# Side-chain substitutions in a minibinder against the glycerol-3-phosphate regulon repressor

The starting design was a 66-residue minibinder that lay with its first strand paired against a strand of its target, the glycerol-3-phosphate regulon repressor from Pseudomonadota. All structures were computer models, and the effects on binding were predicted by scoring their interfaces rather than measured.

Target sequence: MLTSQRKKIILEKLAQDGQVLAKQLSEMFGLSEDTLRRDLRELDSEGLLQRVHGGALPVSPAIGTFAERNGQESAAKRAIAKAAAAMIIPGQVVIIDGGTTSAELVKQLPPTLEATIVTHSPSVAVGLVEHPKVEVILIGGRLYKHSIVSVGAAAVEAMSHIRADIYFMA

Starting design: MSRYERFLRNLSPEQLAETEAAIRRGAPVMIVLRREPDGRTFVTAIFIDPDGELPTFEGEADEFPN

Computed backbone of the complex, before any changes:
């Protein structure tokens, strides 16, 4: 049996059963547990499953819905954002980086916040439109579409002139 | 994670390993930096919360080597 065929069967069984164990796979294929652990490591590195002690789980477990997994990540982002927002003192100059966790941080800011917020993230800047007492400084430049932030020498130079009290990097 | 490396030099080996692992997994991470009156910047908090446990690390400027 080709290794690619074995990996396909492993993924099919994982989807069917909701988990696989290296010992179970070893018995099923008649191969050593070390061989199956290597297969699981390779599949994990490819993003096709998640390794755990003694086996593997689906990237999207059969019991949990995709929405439930996305909701758990969103809850983590909200918890981080809430804790980070509490660190801002009124009157500060604040730099907020890009990313979805930074966008969530903006959502957690009190509407009465008085601060200057500098960002190279259009998403963060747009979110701050709803904060009437926040001065927003959007650093422009070439848009790096992968992470949706301004980059390049002009952006670096503009940032170099900002003396922020606190920086949030996500 | 090279853009963070200059800020992470003063973390303990355990803190650094945990932060790098979370970034590698794509877990939500937020690194918070403060500026001291003398102009130095240091990591004051790192939030890593795949399961709702925060904060992972908080530190002070006088704990960072120059």
């Amino acid at each position: 049996m080709l290794t690619s065929q074995r990996k396909k069967i492993i993924l099919e069984k994982l989807a069917q059963d909701g988990q696989v164990l290296a010992k179970q796979l070893s018995e099923m294929f008649g191969l050593s547990e070390d061989t199956l652990r290597r297969d699981l490591r390779e599949l994990d590195s490819e993003g096709l499953l998640q390794r755990v002690h003694g086996g593997a789980l689906p990237v999207s477990p059969a019991i949990g819905t995709f929405a439930e997994r996305n909701g758990q990540e969103s809850a983590a982002k909200r918890a981080i954002a809430k804790a980070a927002a509490a660190m801002i003192i009124p009157g500060q100059v604040v730099i907020i980086d890009g990313g979805t966790t930074s966008a969530e941080l903006v959502k957690q800011l009190p509407p009465t916040l008085e601060a200057t917020i500098v960002t190279h993230s259009p998403s963060v800047a747009v979110g701050l439109v709803e904060h009437p007492k926040v001065e927003v400084i959007l650093i422009g430049g070439r848009l790096y579409k992968h992470s949706i932030v301004s980059v390049g020498a002009a952006a670096v130079e503009a940032m170099s002139h900002i003396r922020a009290d606190i920086y949030f990097m996500a | 994670m090279s853009r963070y490396e200059r800020f992470l030099r003063n973390l303990s080996p355990e803190q650094l390993a945990e932060t790098e692992a979370a970034i590698r997994r794509g877990a939500p991470v937020m690194i918070v930096l403060r500026r001291e009156p003398d102009g130095r910047t240091f990591v004051t908090a790192i939030f890593i919360d795949p399961d709702g446990e925060l904060p992972t690390f908080e530190g002070e400027a006088d704990e960072f080597p120059n």

Backbone hydrogen bonds joined binder Ile31, Leu33 and Arg35 to target Met169, Tyr167 and Asp165, respectively. Between these pairings, binder Met30 and Val32 faced a largely hydrophobic target surface that included Ile80, Met87, Ile166 and Phe168. Near the binder's amino terminus, Arg3 formed a salt bridge with target Asp97, while Tyr4 and Phe7 rested on target Met169. Binder Pro28, Ala45, Phe47 and Leu54 lay along the target helix spanning Glu73 to Met87.

Each mutant was compared with the baseline, meaning the best design up to that point, which was initially the starting design.

## 1. Glutamine in place of Glu5

Glutamine in place of Glu5, in the binder's first helix, was predicted to be tolerated. Neither residue made steady contact with the target, so removing the negative charge while keeping a similar shape probably changed little at the interface. The baseline kept glutamate.

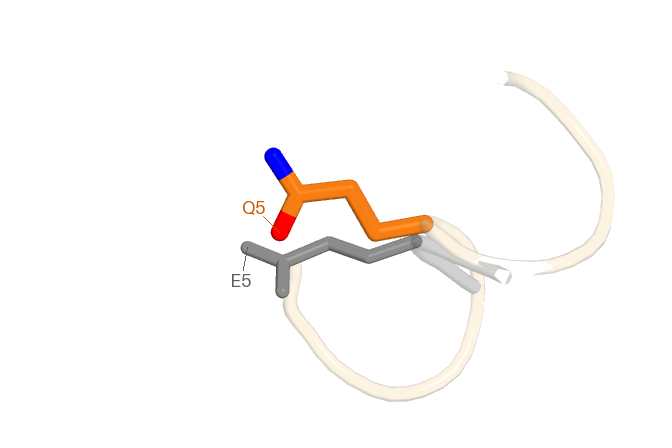
Glutamine in place of binder Glu5, with the old side chain gray and the new one orange; target residues, blue in these close-ups, are too distant to be drawn here. These views use one predicted model apiece and draw its polar contacts as dashes; the text counts only contacts that most of the models share.

## 2. Valine in place of Tyr4

With valine in place of Tyr4, the design was predicted to bind more weakly. From its loop, the tyrosine had packed against target Met169 and hydrogen-bonded to the backbone of Ala170, whereas valine only grazed Met169. Binder Arg3 also lost its salt bridge to target Asp97, although binder Asp49 gained contact with target Ala76. The short side chain probably could not hold this end of the binder in position, and tyrosine was retained.

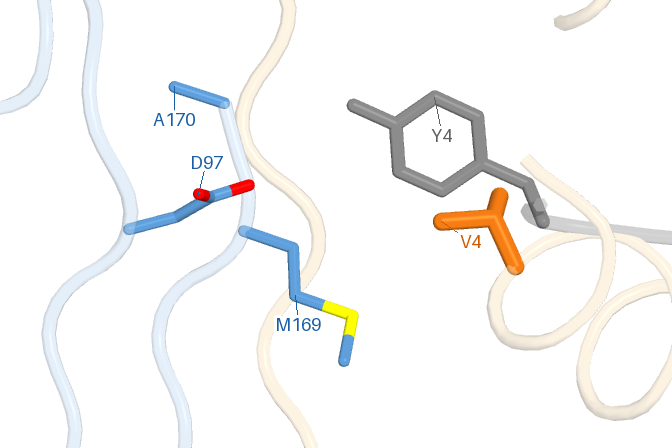
Valine in place of binder Tyr4, beside target Asp97, Met169 and Ala170.

## 3. Asparagine in place of Asp49

Asparagine in place of the binder's loop residue Asp49 left predicted binding about the same. The aspartate had only brushed target Ala76 and Ile80, and the asparagine had no consistent partner. Those nonpolar neighbors offered little to either a carboxylate or an amide, which may explain the indifference. The substitution was not adopted.

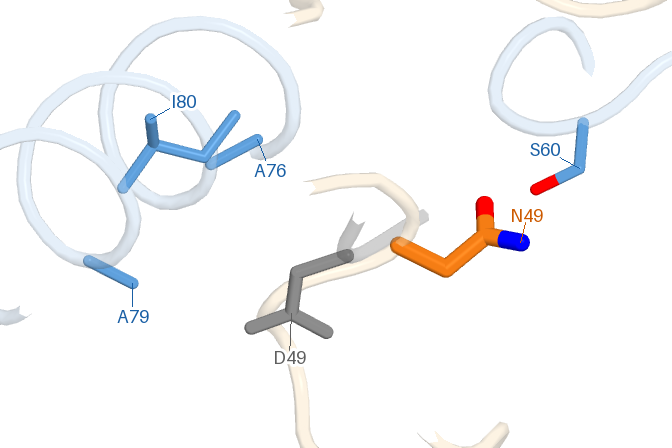
Asparagine in place of binder Asp49, with target Ser60, Ala76, Ala79 and Ile80.

## 4. Leucine in place of Val32

Leucine in place of Val32, in the binder's first strand, was predicted to be damaging. Valine had nestled against target Met87, Ile166 and Phe168, but the mutant could not be placed on the target with confidence, so its contacts were unknown. Leucine is equally nonpolar but longer and less inclined to form strands, suggesting that this position depended on shape as well as hydrophobicity. Valine stayed.

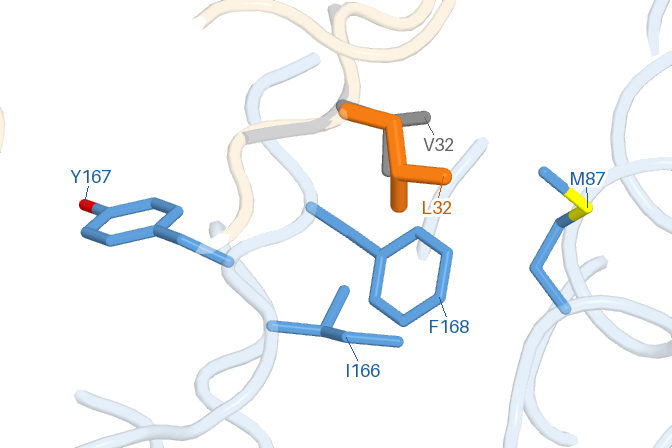
Leucine in place of binder Val32, with target Met87, Ile166, Tyr167 and Phe168.

## 5. Aspartate in place of Arg34

The mutant with aspartate in place of Arg34 was inferior by the score. Arginine had extended from the first strand to lie against target Ile166, while the mutant's position on the target was too uncertain to interpret. Aspartate lacks arginine's long aliphatic stem, reverses its charge and is a poor strand former. Any of these differences could have contributed, and the baseline kept arginine.

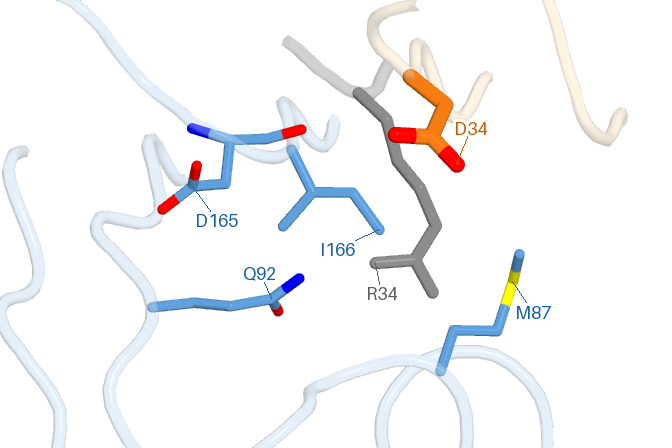
Aspartate in place of binder Arg34, with target Met87, Gln92, Asp165 and Ile166.

## 6. Arginine in place of Pro28

Arginine in place of Pro28, in the loop before the first strand, was predicted to bind worse. Proline had rested against target Glu73 and Lys77. Arginine still touched Lys77 and formed a hydrogen bond to target Thr100, but it brought its positive charge close to that of the lysine. The binder shifted, and its Met30 lost contact with target Leu105. Repulsion and displacement plausibly outweighed the new hydrogen bond, and the substitution was discarded.

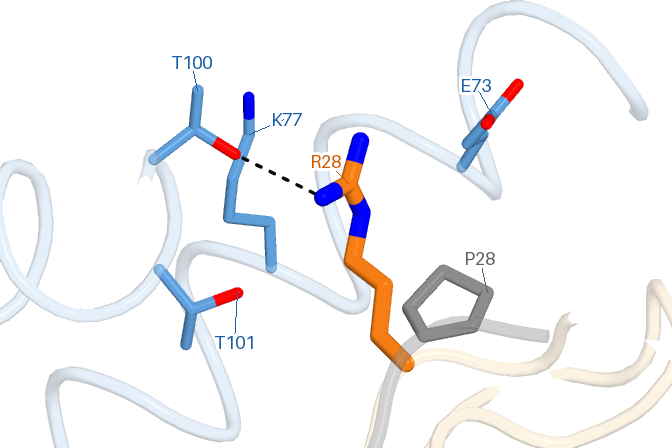
Arginine in place of binder Pro28 near target Glu73, Lys77, Thr100 and Thr101, with the old binder overlaid on the new pose.

## 7. Valine in place of Arg3

Weaker binding was predicted for valine in place of Arg3. This loop arginine had formed a salt bridge with target Asp97 and a hydrogen bond to the backbone of Ala170. Valine, whose side chain can do neither, made no lasting contact, and binder Tyr4 lost its own hydrogen bond to Ala170. As with the Tyr4 mutant, the two neighbors appeared to support one another. Arginine was kept.

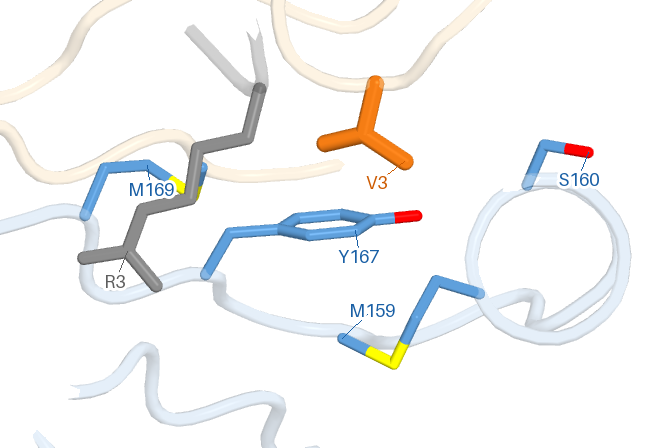
Valine in place of binder Arg3, with target Met159, Ser160, Tyr167 and Met169 and the old binder overlaid on the new pose.

## 8. Histidine in place of Gln15

Histidine in place of Gln15, in the binder's second helix, was predicted to be advantageous, and this mutant became the baseline. Neither side chain steadily touched the target, so local contacts did not explain the gain. Elsewhere, binder Phe64 settled against target Ala164, Ile166 and Tyr167, while binder Leu33 lost its packing against target Met169. An indirect effect on the binder's carboxy-terminal tail was possible, but the mechanism remained unclear.

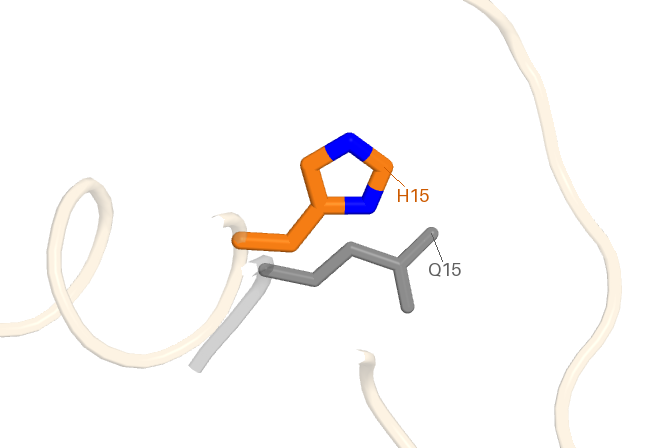
Histidine in place of binder Gln15, with the old binder overlaid on the new pose and no target residue near enough to draw.

## 9. Arginine in place of Phe7

With arginine in place of Phe7, in the first helix, the design was predicted to bind worse. The phenyl ring had lain on target Met169, whereas arginine made only glancing contact with target Tyr167. The binder moved, and its Phe64 left target Ala164, Ile166 and Tyr167. Binder Leu33 gained packing against target Tyr167 and Met169, and binder Arg35 against target Asp165, without making up the difference. A charged group was probably a poor partner for the nonpolar methionine, and Phe7 remained.

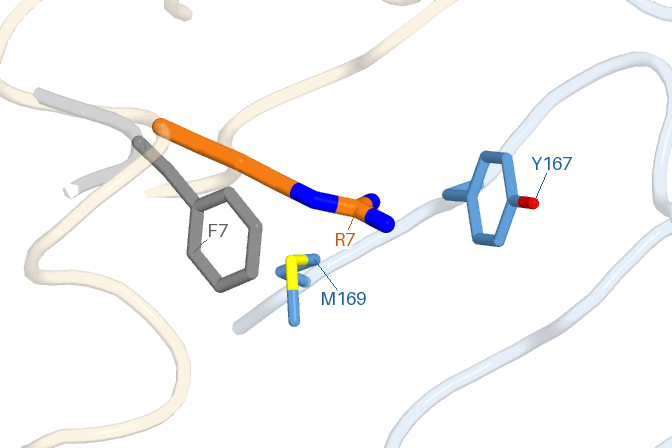
Arginine in place of binder Phe7, beside target Tyr167 and Met169.

## 10. Methionine in place of Pro28

Methionine in place of Pro28 was predicted to bind more tightly and was carried forward alongside His15. In the preceding baseline, proline had touched only target Lys77, while methionine reached Glu73 as well. Being flexible and uncharged, it could presumably lie along their aliphatic stems without the repulsion that arginine had met.

Other contacts changed too, so the gain need not have been local. Binder Arg34 gained packing against target Ile166, and binder Ile46 against target Ile80 and Ala84. Binder Met30, Ala45 and Phe47 lost contact with target Leu105, Met87 and Ile80, respectively.

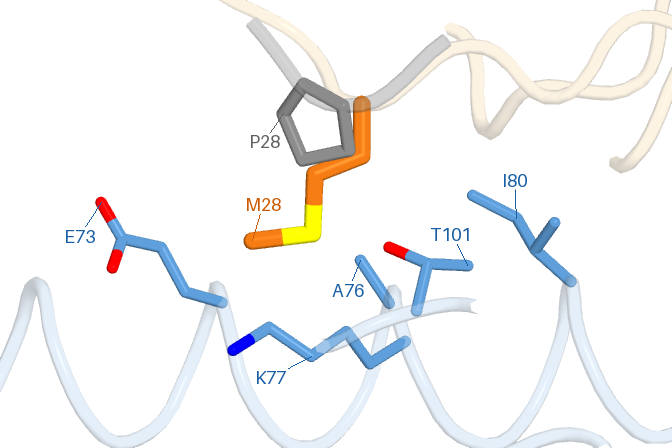
Methionine in place of binder Pro28, with target Glu73, Ala76, Lys77, Ile80 and Thr101.

## 11. Isoleucine in place of Leu33

Isoleucine in place of Leu33, in the first strand, was superior by the score and joined His15 and Met28 in the baseline. It preserved the backbone hydrogen bond to target Tyr167 and added packing against target Met169. Binder Pro65 also reached Met169, while binder Met30 lost contact with target Ile80. The isomer may have fitted better against the paired strands, although the comparison did not separate that from changes in the tail.

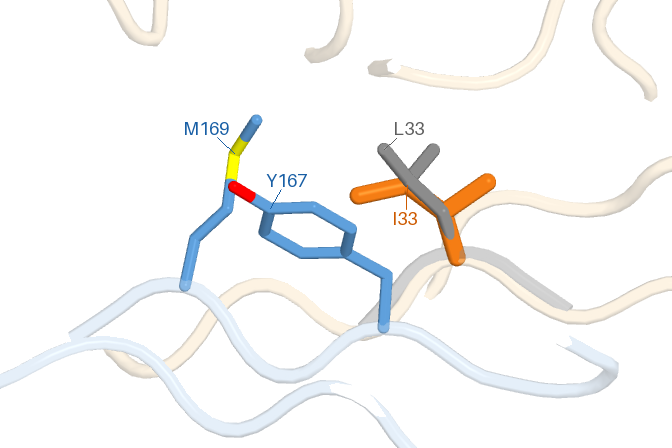
Isoleucine in place of binder Leu33, beside target Tyr167 and Met169.

## 12. Methionine in place of Val32

Methionine in place of Val32 was predicted to be severely damaging. Where valine had fitted against target Met87, Ile166 and Phe168, methionine merely skimmed Asp165 and Ile166. Binder Arg3 lost its salt bridge to target Asp97, and binder Phe7 and Arg34 parted from target Met169 and Ile166, respectively. Together with the leucine mutant, this suggested that a longer side chain here prevented the binder from seating properly. Valine was again retained.

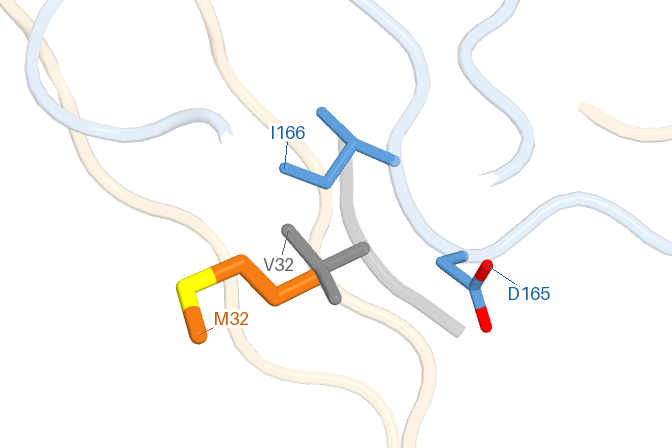
Methionine in place of binder Val32 near target Asp165 and Ile166, with the old binder overlaid on the new pose.

## 13. Proline in place of Met28

Proline in place of Met28, a return to the original residue, was predicted to be tolerated. Proline kept the contact with target Lys77 but not that with Glu73. Binder Met30 regained target Leu105, while binder Ile31 and Ile48 lost packing against target Met169 and Ile80, respectively. Methionine's earlier advantage was therefore not evident with Ile33 present, and may have depended on the surrounding sequence. The baseline kept Met28.

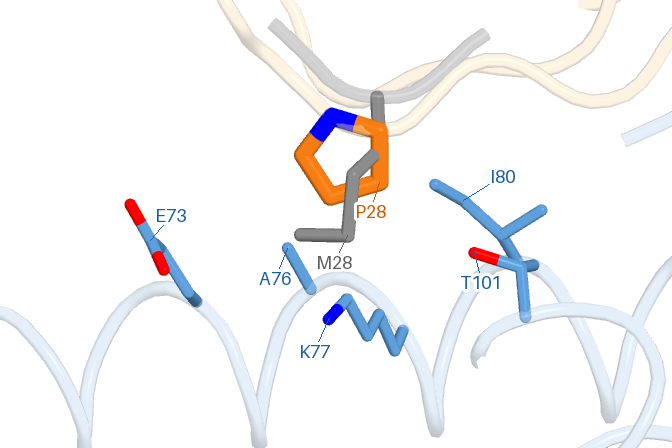
Proline in place of binder Met28, with target Glu73, Ala76, Lys77, Ile80 and Thr101.

## 14. Tryptophan in place of Phe7

The mutant with tryptophan in place of Phe7 was comparable to the baseline by the score. The indole rested on target Met169 as the phenyl ring had, although binder Ile31 no longer packed against that residue. Aromatic rings pair well with methionine, and there seemed to be room for a larger one but no benefit from it. Phenylalanine stayed.

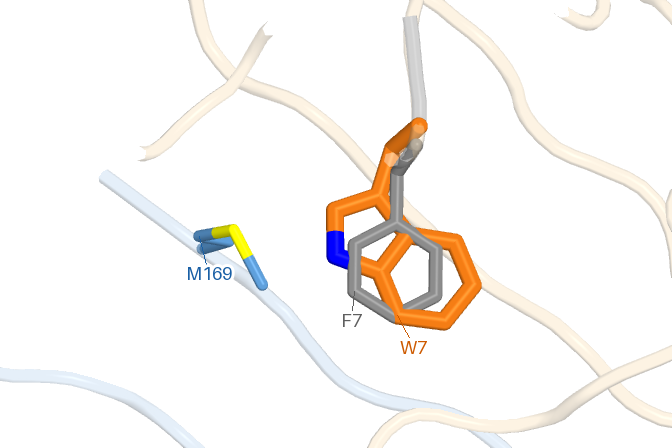
Tryptophan in place of binder Phe7, beside target Met169.

## 15. Tyrosine in place of Phe7

Tyrosine in place of Phe7 was predicted to bind about equally well. It too lay against target Met169, and binder Ile31 again lost its packing there. The hydroxyl brought no new hydrogen bond to the target. Since all three aromatic residues performed alike and arginine did worse, the uncharged ring was probably what mattered. The baseline was unchanged.

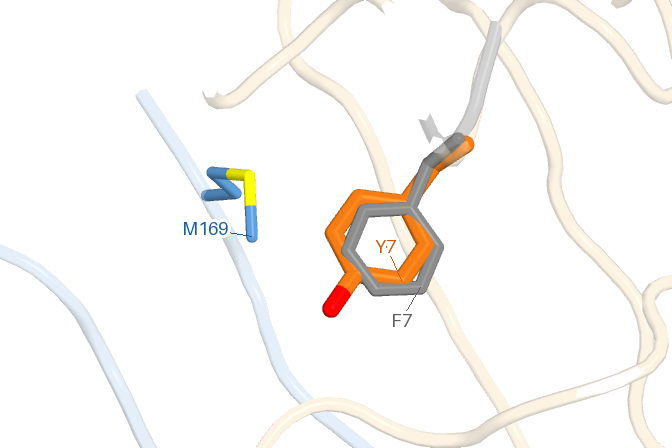
Tyrosine in place of binder Phe7 beside target Met169, with the old binder overlaid on the new pose.

## 16. Methionine in place of Ile33

Methionine in place of Ile33 was predicted to be neutral and was not adopted. The backbone hydrogen bond to target Tyr167 survived, but this position's packing against target Met169 did not. Binder Arg35 gained packing against target Asp165 as binder Phe64 lost it, and binder Asn66 reached target Tyr167. Neither isoleucine's branching nor its Met169 contact thus appeared essential, and the contacts did not fully explain why leucine had been inferior.

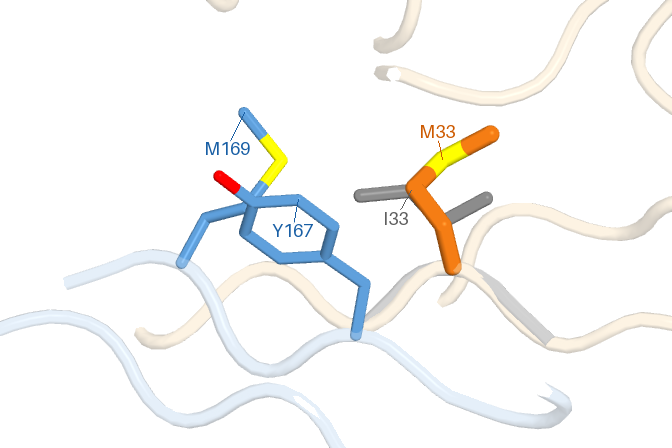
Methionine in place of binder Ile33, beside target Tyr167 and Met169.

## The final design and the preferences of the target

The best design carried histidine in place of Gln15, methionine in place of Pro28 and isoleucine in place of Leu33. It was predicted to bind far better than the starting design, and its interface was modelled with confidence.

Final design: MSRYERFLRNLSPEHLAETEAAIRRGAMVMIVIRREPDGRTFVTAIFIDPDGELPTFEGEADEFPN

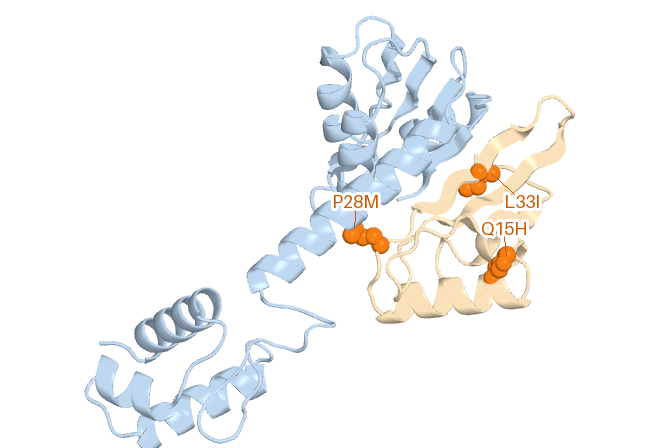
The final complex, with the target pale blue, the binder pale orange and the side chains that differ from the start shown as orange spheres.

The predictions favored a binder strand whose backbone at positions 31, 33 and 35 paired with target Met169, Tyr167 and Asp165. The most demanding position tested was binder 32, where compact valine suited target Met87, Ile166 and Phe168. Binder position 33 accepted isoleucine or methionine, and arginine at 34 lay against target Ile166. At the amino terminus, the models favored Arg3 opposite target Asp97, with Tyr4 and an aromatic residue at position 7 covering target Met169.

Beside target Lys77, binder position 28 was best served by uncharged methionine or proline. His15 was favored for reasons that remained unclear. Binder Ile46, Ile48 and Leu54 covered target Ile80, and the tail from Phe64 onward lay along the target strand, although these residues were never substituted.

The predictions argued against longer side chains at binder position 32, aspartate at 34, arginine at 7 or 28, and shortening residue 3 or 4 to valine. Removing the charge at positions 5 and 49, which had little or no contact with the target, brought no predicted benefit.